A binder for this site on the copper chaperone PCu(A)C from Sphingomonadales had to solve a problem of mixed chemistry. Strands and loops placed hydrophobic side chains among charged groups and exposed backbone, and covering the former risked stripping water from the latter without supplying new partners.

Target sequence: MKRLTLFAAFVLAGSTALSACGSSDEPAEEAKPAERLVAEGGKLVLPAVSGRPAAVYFDITYNSGGAPIMESASVEGAEKTEIHATDMKNGAAMMGVAAPIAMFARKTIKFEPGGYHLMVMDPADSWKAGDSTNVTIKLDNGEETTFPVEIQAAGDER

Starting binder, 92 residues: DDDDDEEEIYEIFEEFVRYIYKQLINNPLFRKLFFENNDDDDLDDLKEYIRRRFKKYLKYKKVDEEYYYELEELLEEHVEELAESIIEELKQ

Folding the sequences together gives this model.
Amino acid sequence: MKRLTLFAAFVLAGSTALSACGSSDEPAEEAKPAERLVAEGGKLVLPAVSGRPAAVYFDITYNSGGAPIMESASVEGAEKTEIHATDMKNGAAMMGVAAPIAMFARKTIKFEPGGYHLMVMDPADSWKAGDSTNVTIKLDNGEETTFPVEIQAAGDER
Amino acid sequence: DDDDDEEEIYEIFEEFVRYIYKQLINNPLFRKLFFENNDDDDLDDLKEYIRRRFKKYLKYKKVDEEYYYELEELLEEHVEELAESIIEELKQ
Repeated sequence: MKRLTLFAAFVLAGSTALSACGSSDEPAEEAKPAERLVAEGGKLVLPAVSGRPAAVYFDITYNSGGAPIMESASVEGAEKTEIHATDMKNGAAMMGVAAPIAMFARKTIKFEPGGYHLMVMDPADSWKAGDSTNVTIKLDNGEETTFPVEIQAAGDER
Repeated sequence: DDDDDEEEIYEIFEEFVRYIYKQLINNPLFRKLFFENNDDDDLDDLKEYIRRRFKKYLKYKKVDEEYYYELEELLEEHVEELAESIIEELKQ
């Protein structure tokens, strides 16, 4: 009796147990497709000094694989938007264009003061606190999302 | 000469390994992704990210396209070990 016949017998015994009509032991039900690229909590903070850039903050989560890179950002009403990071060098915060941001599955990247942010050059003169505009984030795999941000004044709430 | 080509291929690959390791290890915002959340998919995601970075690296460095197949095969032989090493360092 060959070893292949012995392996077949093991497989056949297992298969016989599963060949009963009505085997419905499916894996966990397939979830509905989650939204693949989701942004929340968006705000655009106007500069305190006219002529300076505005800053945009939000949380963004990617719910799929392949680790795409955040390629670009745009804001409706602005011509130029850059992705920036605050980094610590020699104990001092340094701002500059961010290194490539990888979108790992189910990790939330926070665009927040002291971290990542968008720099919006030449904010629109029509933007006022309490208004809304749209931000679009594009990944290098062609996926994108557009979401609203609340426009906020810089400085004190008095 | 085939020996010269093989040596050049290994030099390009080793340069990339040092480059990507340094880039990721020295990025505190990248470290934060792995410190706050551990996910079973992290290794596979990092491997895929490294593959994408490698393709862009070869184009940016203007590496001769006749080397691409061998370079990509060489990456596939090592990408899991590289990614594991990076993740281990990032969680340090």

The starting binder met the target through its second and third helices and the loop between them. Each variant was built on, and compared with, the best design so far, called the working design. All structures and outcomes here were predicted by computation, and none was measured.

## Variant 1: D45V+L46V+Y49V

Relative to the starting design, D45V+L46V+Y49V made the binder a far poorer predicted binder of the target. In the third helix, D45 and L46 had rested against target F104, D45 had hydrogen-bonded to the backbone of target A105, and Y49 had covered target I69 and A102. The variant could not be placed reliably. Valine is short and favors helices only weakly, so both reach and helix stability may have suffered.

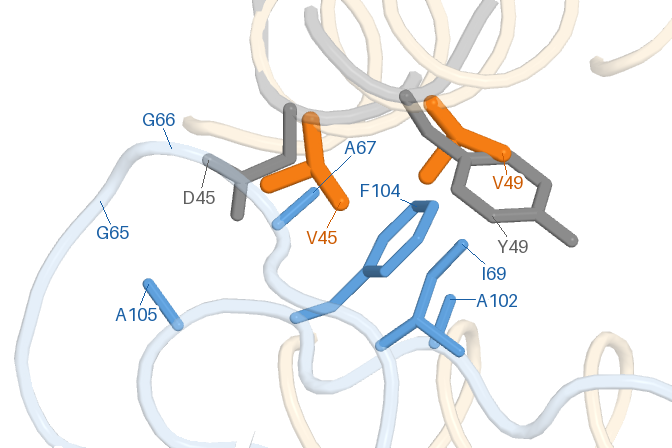
D45V and Y49V laid onto the earlier pose near target I69, A102, F104 and A105, with old side chains gray, new ones orange and target residues blue. Each close-up shows one of several predicted models, with close polar atoms joined by dashes; a bond that most other predictions lack is treated as absent in the text.

## Variant 2: L29P+D45Y

Introduced into this binder, L29P+D45Y was a large setback for predicted binding. L29, in the second helix, had lain against target G115 and Y116, and no dependable complex emerged after the change. Proline could have disrupted that helix, or tyrosine could have crowded the space beside target F104.

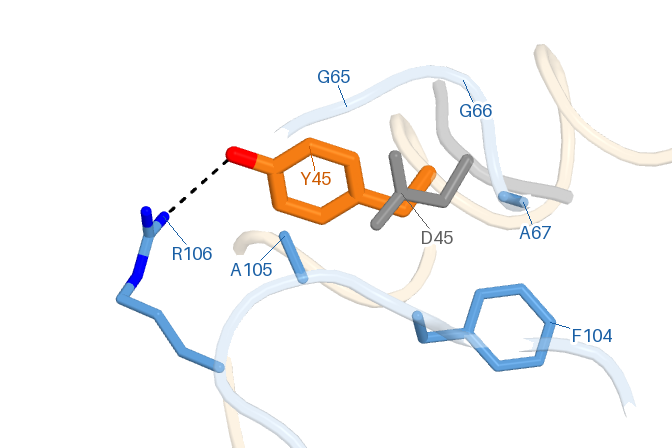
D45Y beside target F104, A105 and R106.

## Variant 3: F34L+S85E

The computed outcome of F34L+S85E was strongly positive for binding. F34, in the second helix, had contacted target F104, whereas L34 only grazed F104 and K107. Binder position 85, in the fourth helix, made no lasting contact in either form. Elsewhere, binder E48 gained contact with target A67, and binder K56 with target I69. The smaller leucine may have let the third helix settle closer, although neither mutation was tested alone. Both entered the working design.

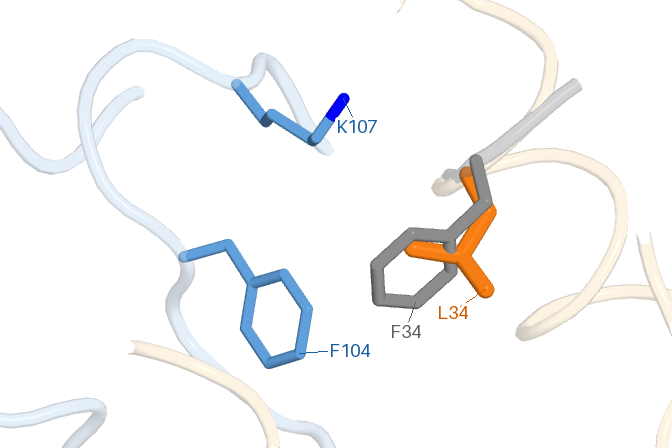
F34L beside target F104 and K107.

## Variant 4: D39Q

Following D39Q, predicted binding to the target was enhanced. In the binder's connecting loop, D39 had formed a salt bridge with target R106. Q39 hydrogen-bonded to that arginine instead and also lay against target K107. A longer, neutral side chain plausibly reached more surface while easing repulsion within a very acidic loop. The mutation was kept.

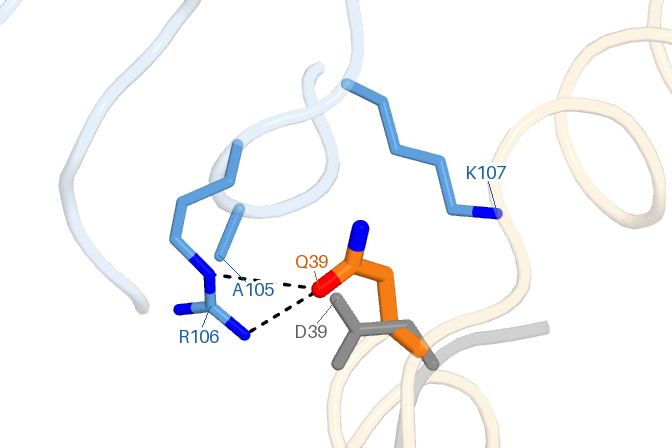
D39Q near target A105, R106 and K107.

## Variant 5: R53M

The R53M variant was predicted to bind less tightly than the working design. At this third-helix position, arginine and methionine both touched target I69 and P100, so the contacts did not explain the decline. Arginine's charge may have mattered in a binder so rich in acidic residues.

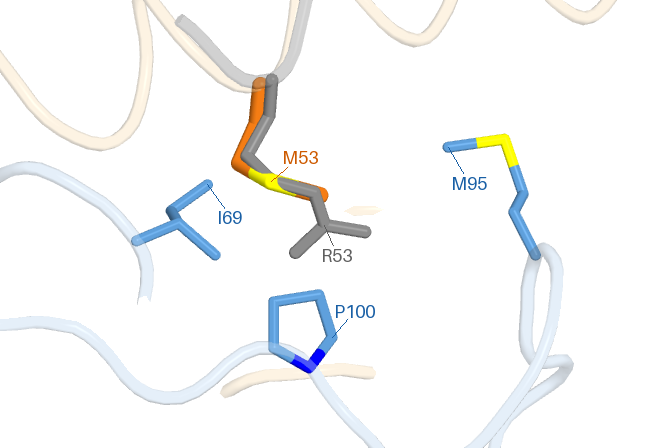
R53M near target I69, M95 and P100.

## Variant 6: Y49E

Relative to the working design, Y49E made the binder a much poorer predicted partner for the target. Y49 had covered target I69 and A102 and hydrogen-bonded to the backbone of target P100. With glutamate, the binding mode became uncertain. This single mutation suggested that the patch needed a broad, largely nonpolar side chain, consistent with the earlier loss in the variant containing Y49V.

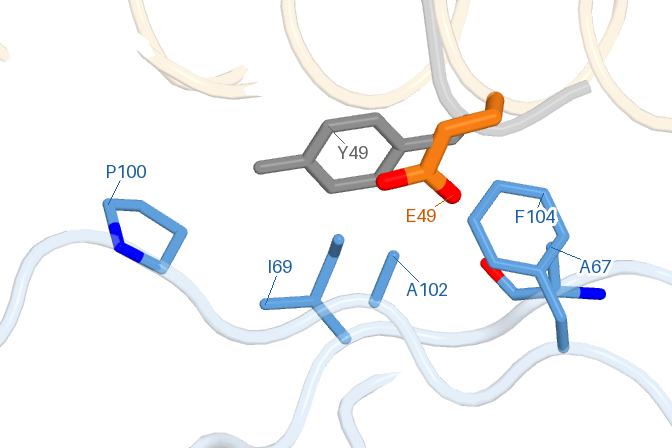
Y49E among target I69, P100, A102 and F104.

## Variant 7: Y21F+D45A

Introduced into the working design, Y21F+D45A was a neutral change for predicted binding. Position 21, in the first helix, stayed off the interface. A45 still touched target F104 but gave up the hydrogen bond to target A105. Binder L46 lost contact with F104, while binder E36 gained contact with target K107 and hydrogen bonds involving the backbone at K107 and T108. These gains may have offset the losses. The pair was not adopted.

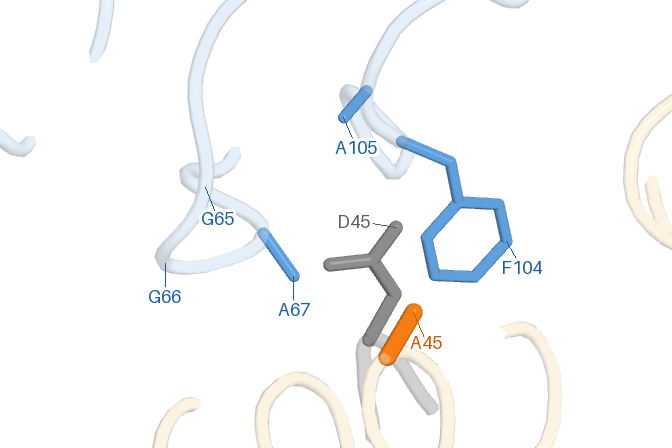
D45A beside target F104 and A105.

## Variant 8: L29M+D45Y+R52K

The computed outcome of L29M+D45Y+R52K was strongly negative for binding, and the variant had no well-defined position on the target. In the third helix, R52 had hydrogen-bonded to the backbone of target G66 and A67, lain against P68 and I69, and formed a salt bridge with D140. Lysine retained the charge but lacked arginine's broad hydrogen-bonding group. However, D45Y had now appeared in two heavy losses, and L29M altered the contact with target G115 and Y116, so the cause remained open.

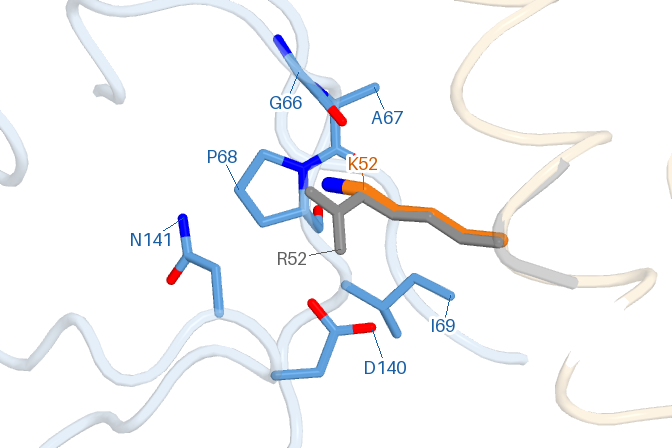
R52K laid onto the earlier pose near target G66, A67 and D140.

## Variant 9: E70K

Following E70K, predicted binding was essentially unaltered. Neither side chain at this fourth-helix position engaged the target, which probably explained why reversing the charge mattered so little. The working design retained E70.

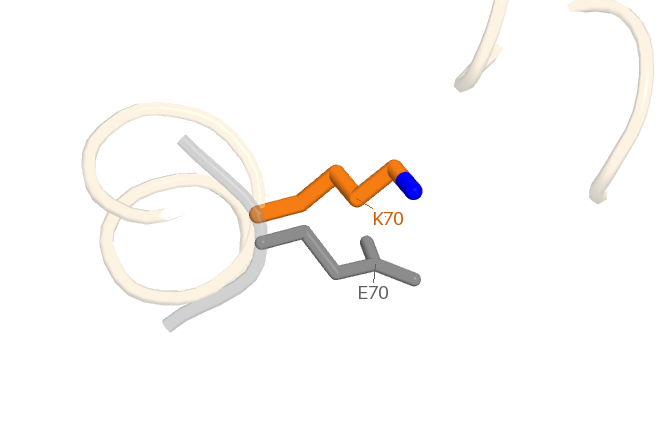
E70K, with no target residue close enough to be drawn.

## Variant 10: L33A+L46A

The L33A+L46A variant was predicted to bind far less tightly than the working design. L33, in the second helix, had touched target A102, F104, K107 and I109 and made a backbone hydrogen bond with K107, while L46 had adjoined F104. After both were shortened, no convincing complex was found. The pair may have removed too much surface at once, or loosened the packing between the binder's own helices.

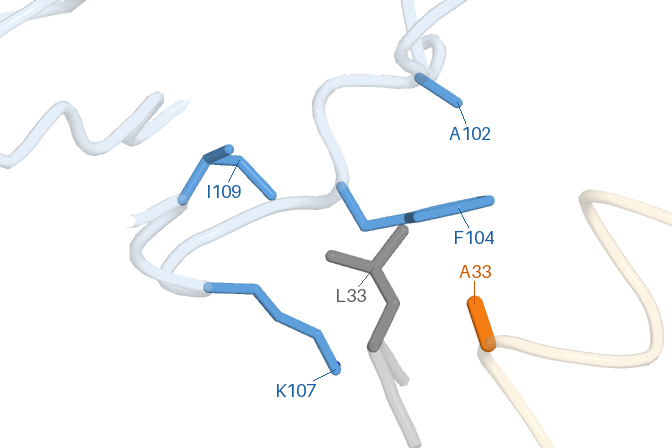
L33A among target A102, F104, K107 and I109.

## Variant 11: E72K

Relative to the working design, E72K made the binder a roughly equivalent predicted binder of the target. This fourth-helix position, like position 70, had no persistent target contact with either charge. The mutation was not carried forward.

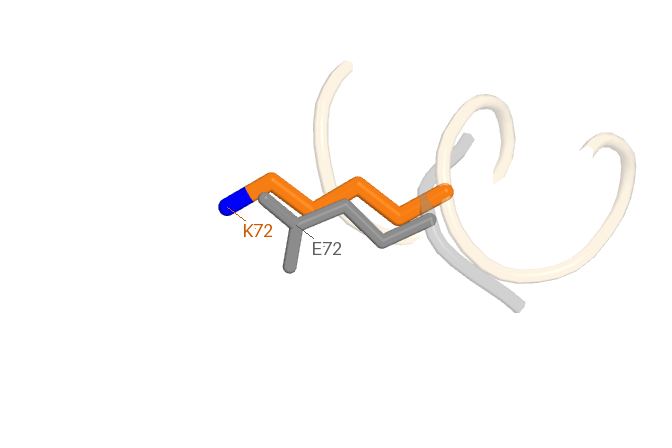
E72K, with no target residue near enough to appear.

## Variant 12: L33Q+R52Q

Introduced into the working design, L33Q+R52Q was a major setback for predicted binding. Q33 kept contact with target I109 and hydrogen-bonded to the backbone of A102, but lost leucine's contacts with F104 and K107. Q52 only brushed target I69, forfeiting arginine's backbone hydrogen bonds and its salt bridge with target D140. Binder K56 also packed less closely against D140. New contacts from binder P28 to target D87 and from binder E36 to target K107 did not compensate. Dismantling the R52 network was a plausible cause, though not an isolated one.

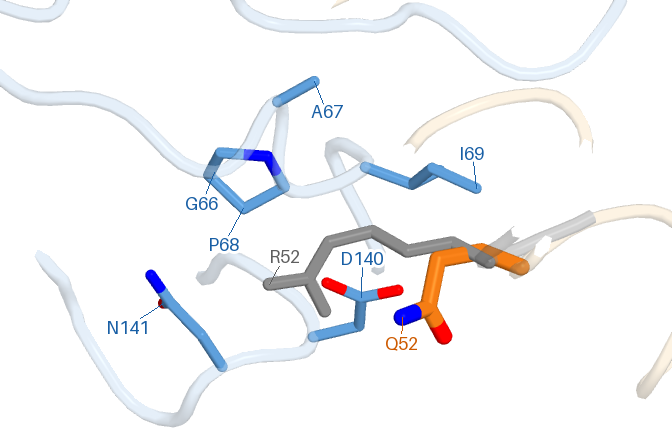
R52Q near target G66, A67, I69 and D140.

## Variant 13: E36V+R53A+K56Q

The computed outcome of E36V+R53A+K56Q was sharply negative for binding. The loop residue E36 had only skimmed target K107, but R53 had contacted target I69 and P100, and K56 had touched I69 and paired with target D140. The variant's placement was unreliable. Removing two long, positive side chains probably weakened this end of the third helix's grip.

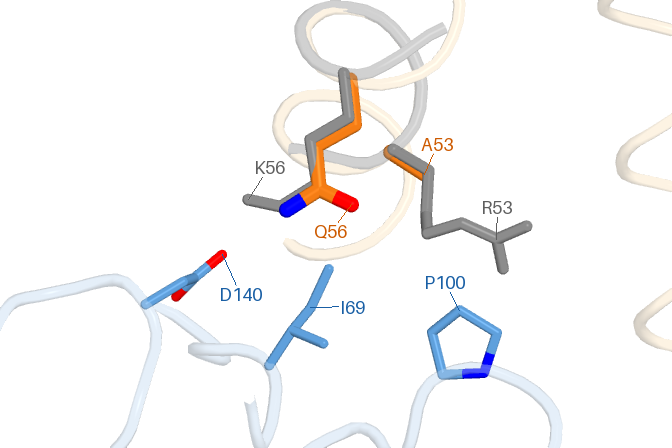
R53A and K56Q laid onto the earlier pose near target I69, P100 and D140.

## Variant 14: R18D+L33N+D45A

Following R18D+L33N+D45A, predicted binding was enhanced. Position 18, in the first helix, remained off the interface. Of leucine's target partners, N33 kept only I109, and A45 touched target F104 without the bond to A105. Binder L46 lost contact with F104, but binder Y49 extended onto target A67 and F104, and binder E36 gained a backbone hydrogen bond with target K107.

Smaller residues at 33 and 45 may have allowed the interface to reseat. D45A had been neutral alongside Y21F, and no mutation here could be credited alone. The result did show that leucine at 33 was replaceable in this context. All three mutations joined the working design.

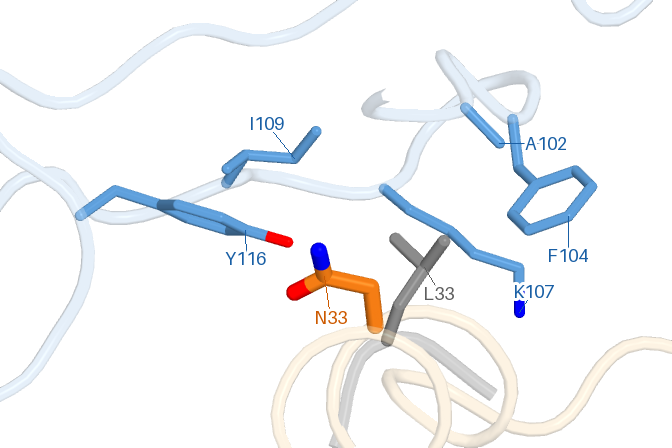
L33N near target A102, F104, K107 and I109.

## Variant 15: L46V+K56E

The L46V+K56E variant was predicted to bind much less tightly than the working design. V46 made firmer contact with target F104 than L46 had, but E56 lost lysine's contact with target I69 and its salt bridge with target D140. Binder Y49 also slipped off target A67. Repulsion between E56 and D140 was a likely contributor, although valine may also have disturbed the helix.

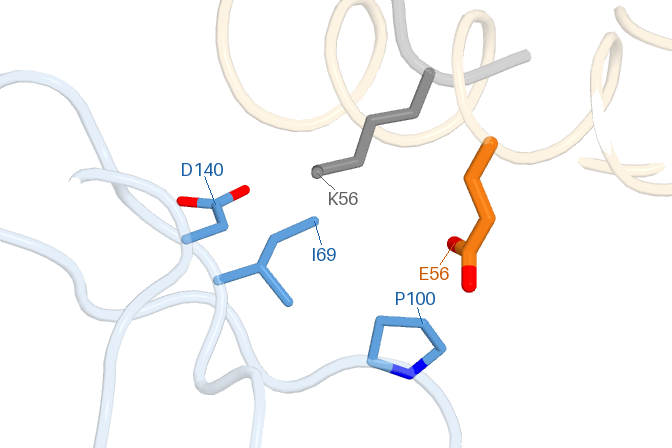
K56E near target I69, P100 and D140.

## What the target wanted

The best design was variant 14, which carried R18D+L33N+F34L+D39Q+D45A+S85E. It had a confidently modelled interface and was predicted to bind far better than the starting design.

Final sequence: DDDDDEEEIYEIFEEFVDYIYKQLINNPLFRKNLFENNQDDDLDALKEYIRRRFKKYLKYKKVDEEYYYELEELLEEHVEELAEEIIEELKQ

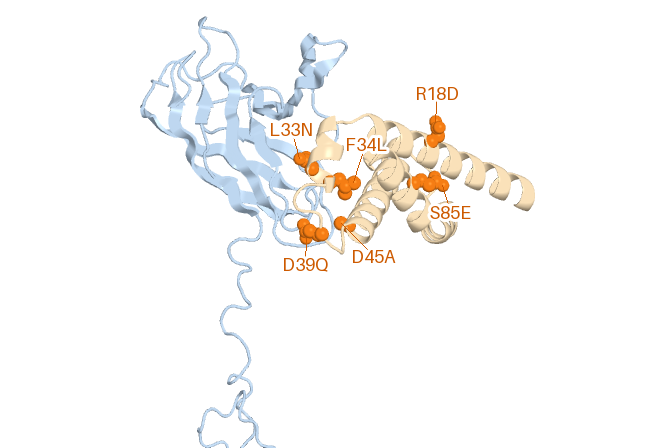
The final complex, with the target pale blue, the binder pale orange and side chains that differ from the start shown as orange spheres.

The predictions favored a broad aromatic side chain at binder position 49, spanning target A67, I69, A102 and F104, with long, positive residues farther along the helix. R52 engaged the backbone of target G66 and A67, both R52 and K56 paired with target D140, and R53 lay against target P100. Single mutations supported Y49 and R53, while the case for R52 and K56 rested on combined changes.

Around target F104, the favored design placed binder F30, L34 and a small A45. Binder L29 covered target G115 and Y116, and N33 met target I109. Target R106 and K107 suited a polar rim, with neutral glutamine preferred to aspartate at binder position 39 and salt bridges retained by binder D41 and D42. Binder K32 supplied another, to target E112.

The predictions disfavored glutamate at 49 and methionine at 53. Less conclusively, they argued against tyrosine or valine at 45, proline at 29, shortening L46, and removing the positive charges facing target D140. Charge reversals at binder positions 70 and 72, off the interface, offered no predicted gain.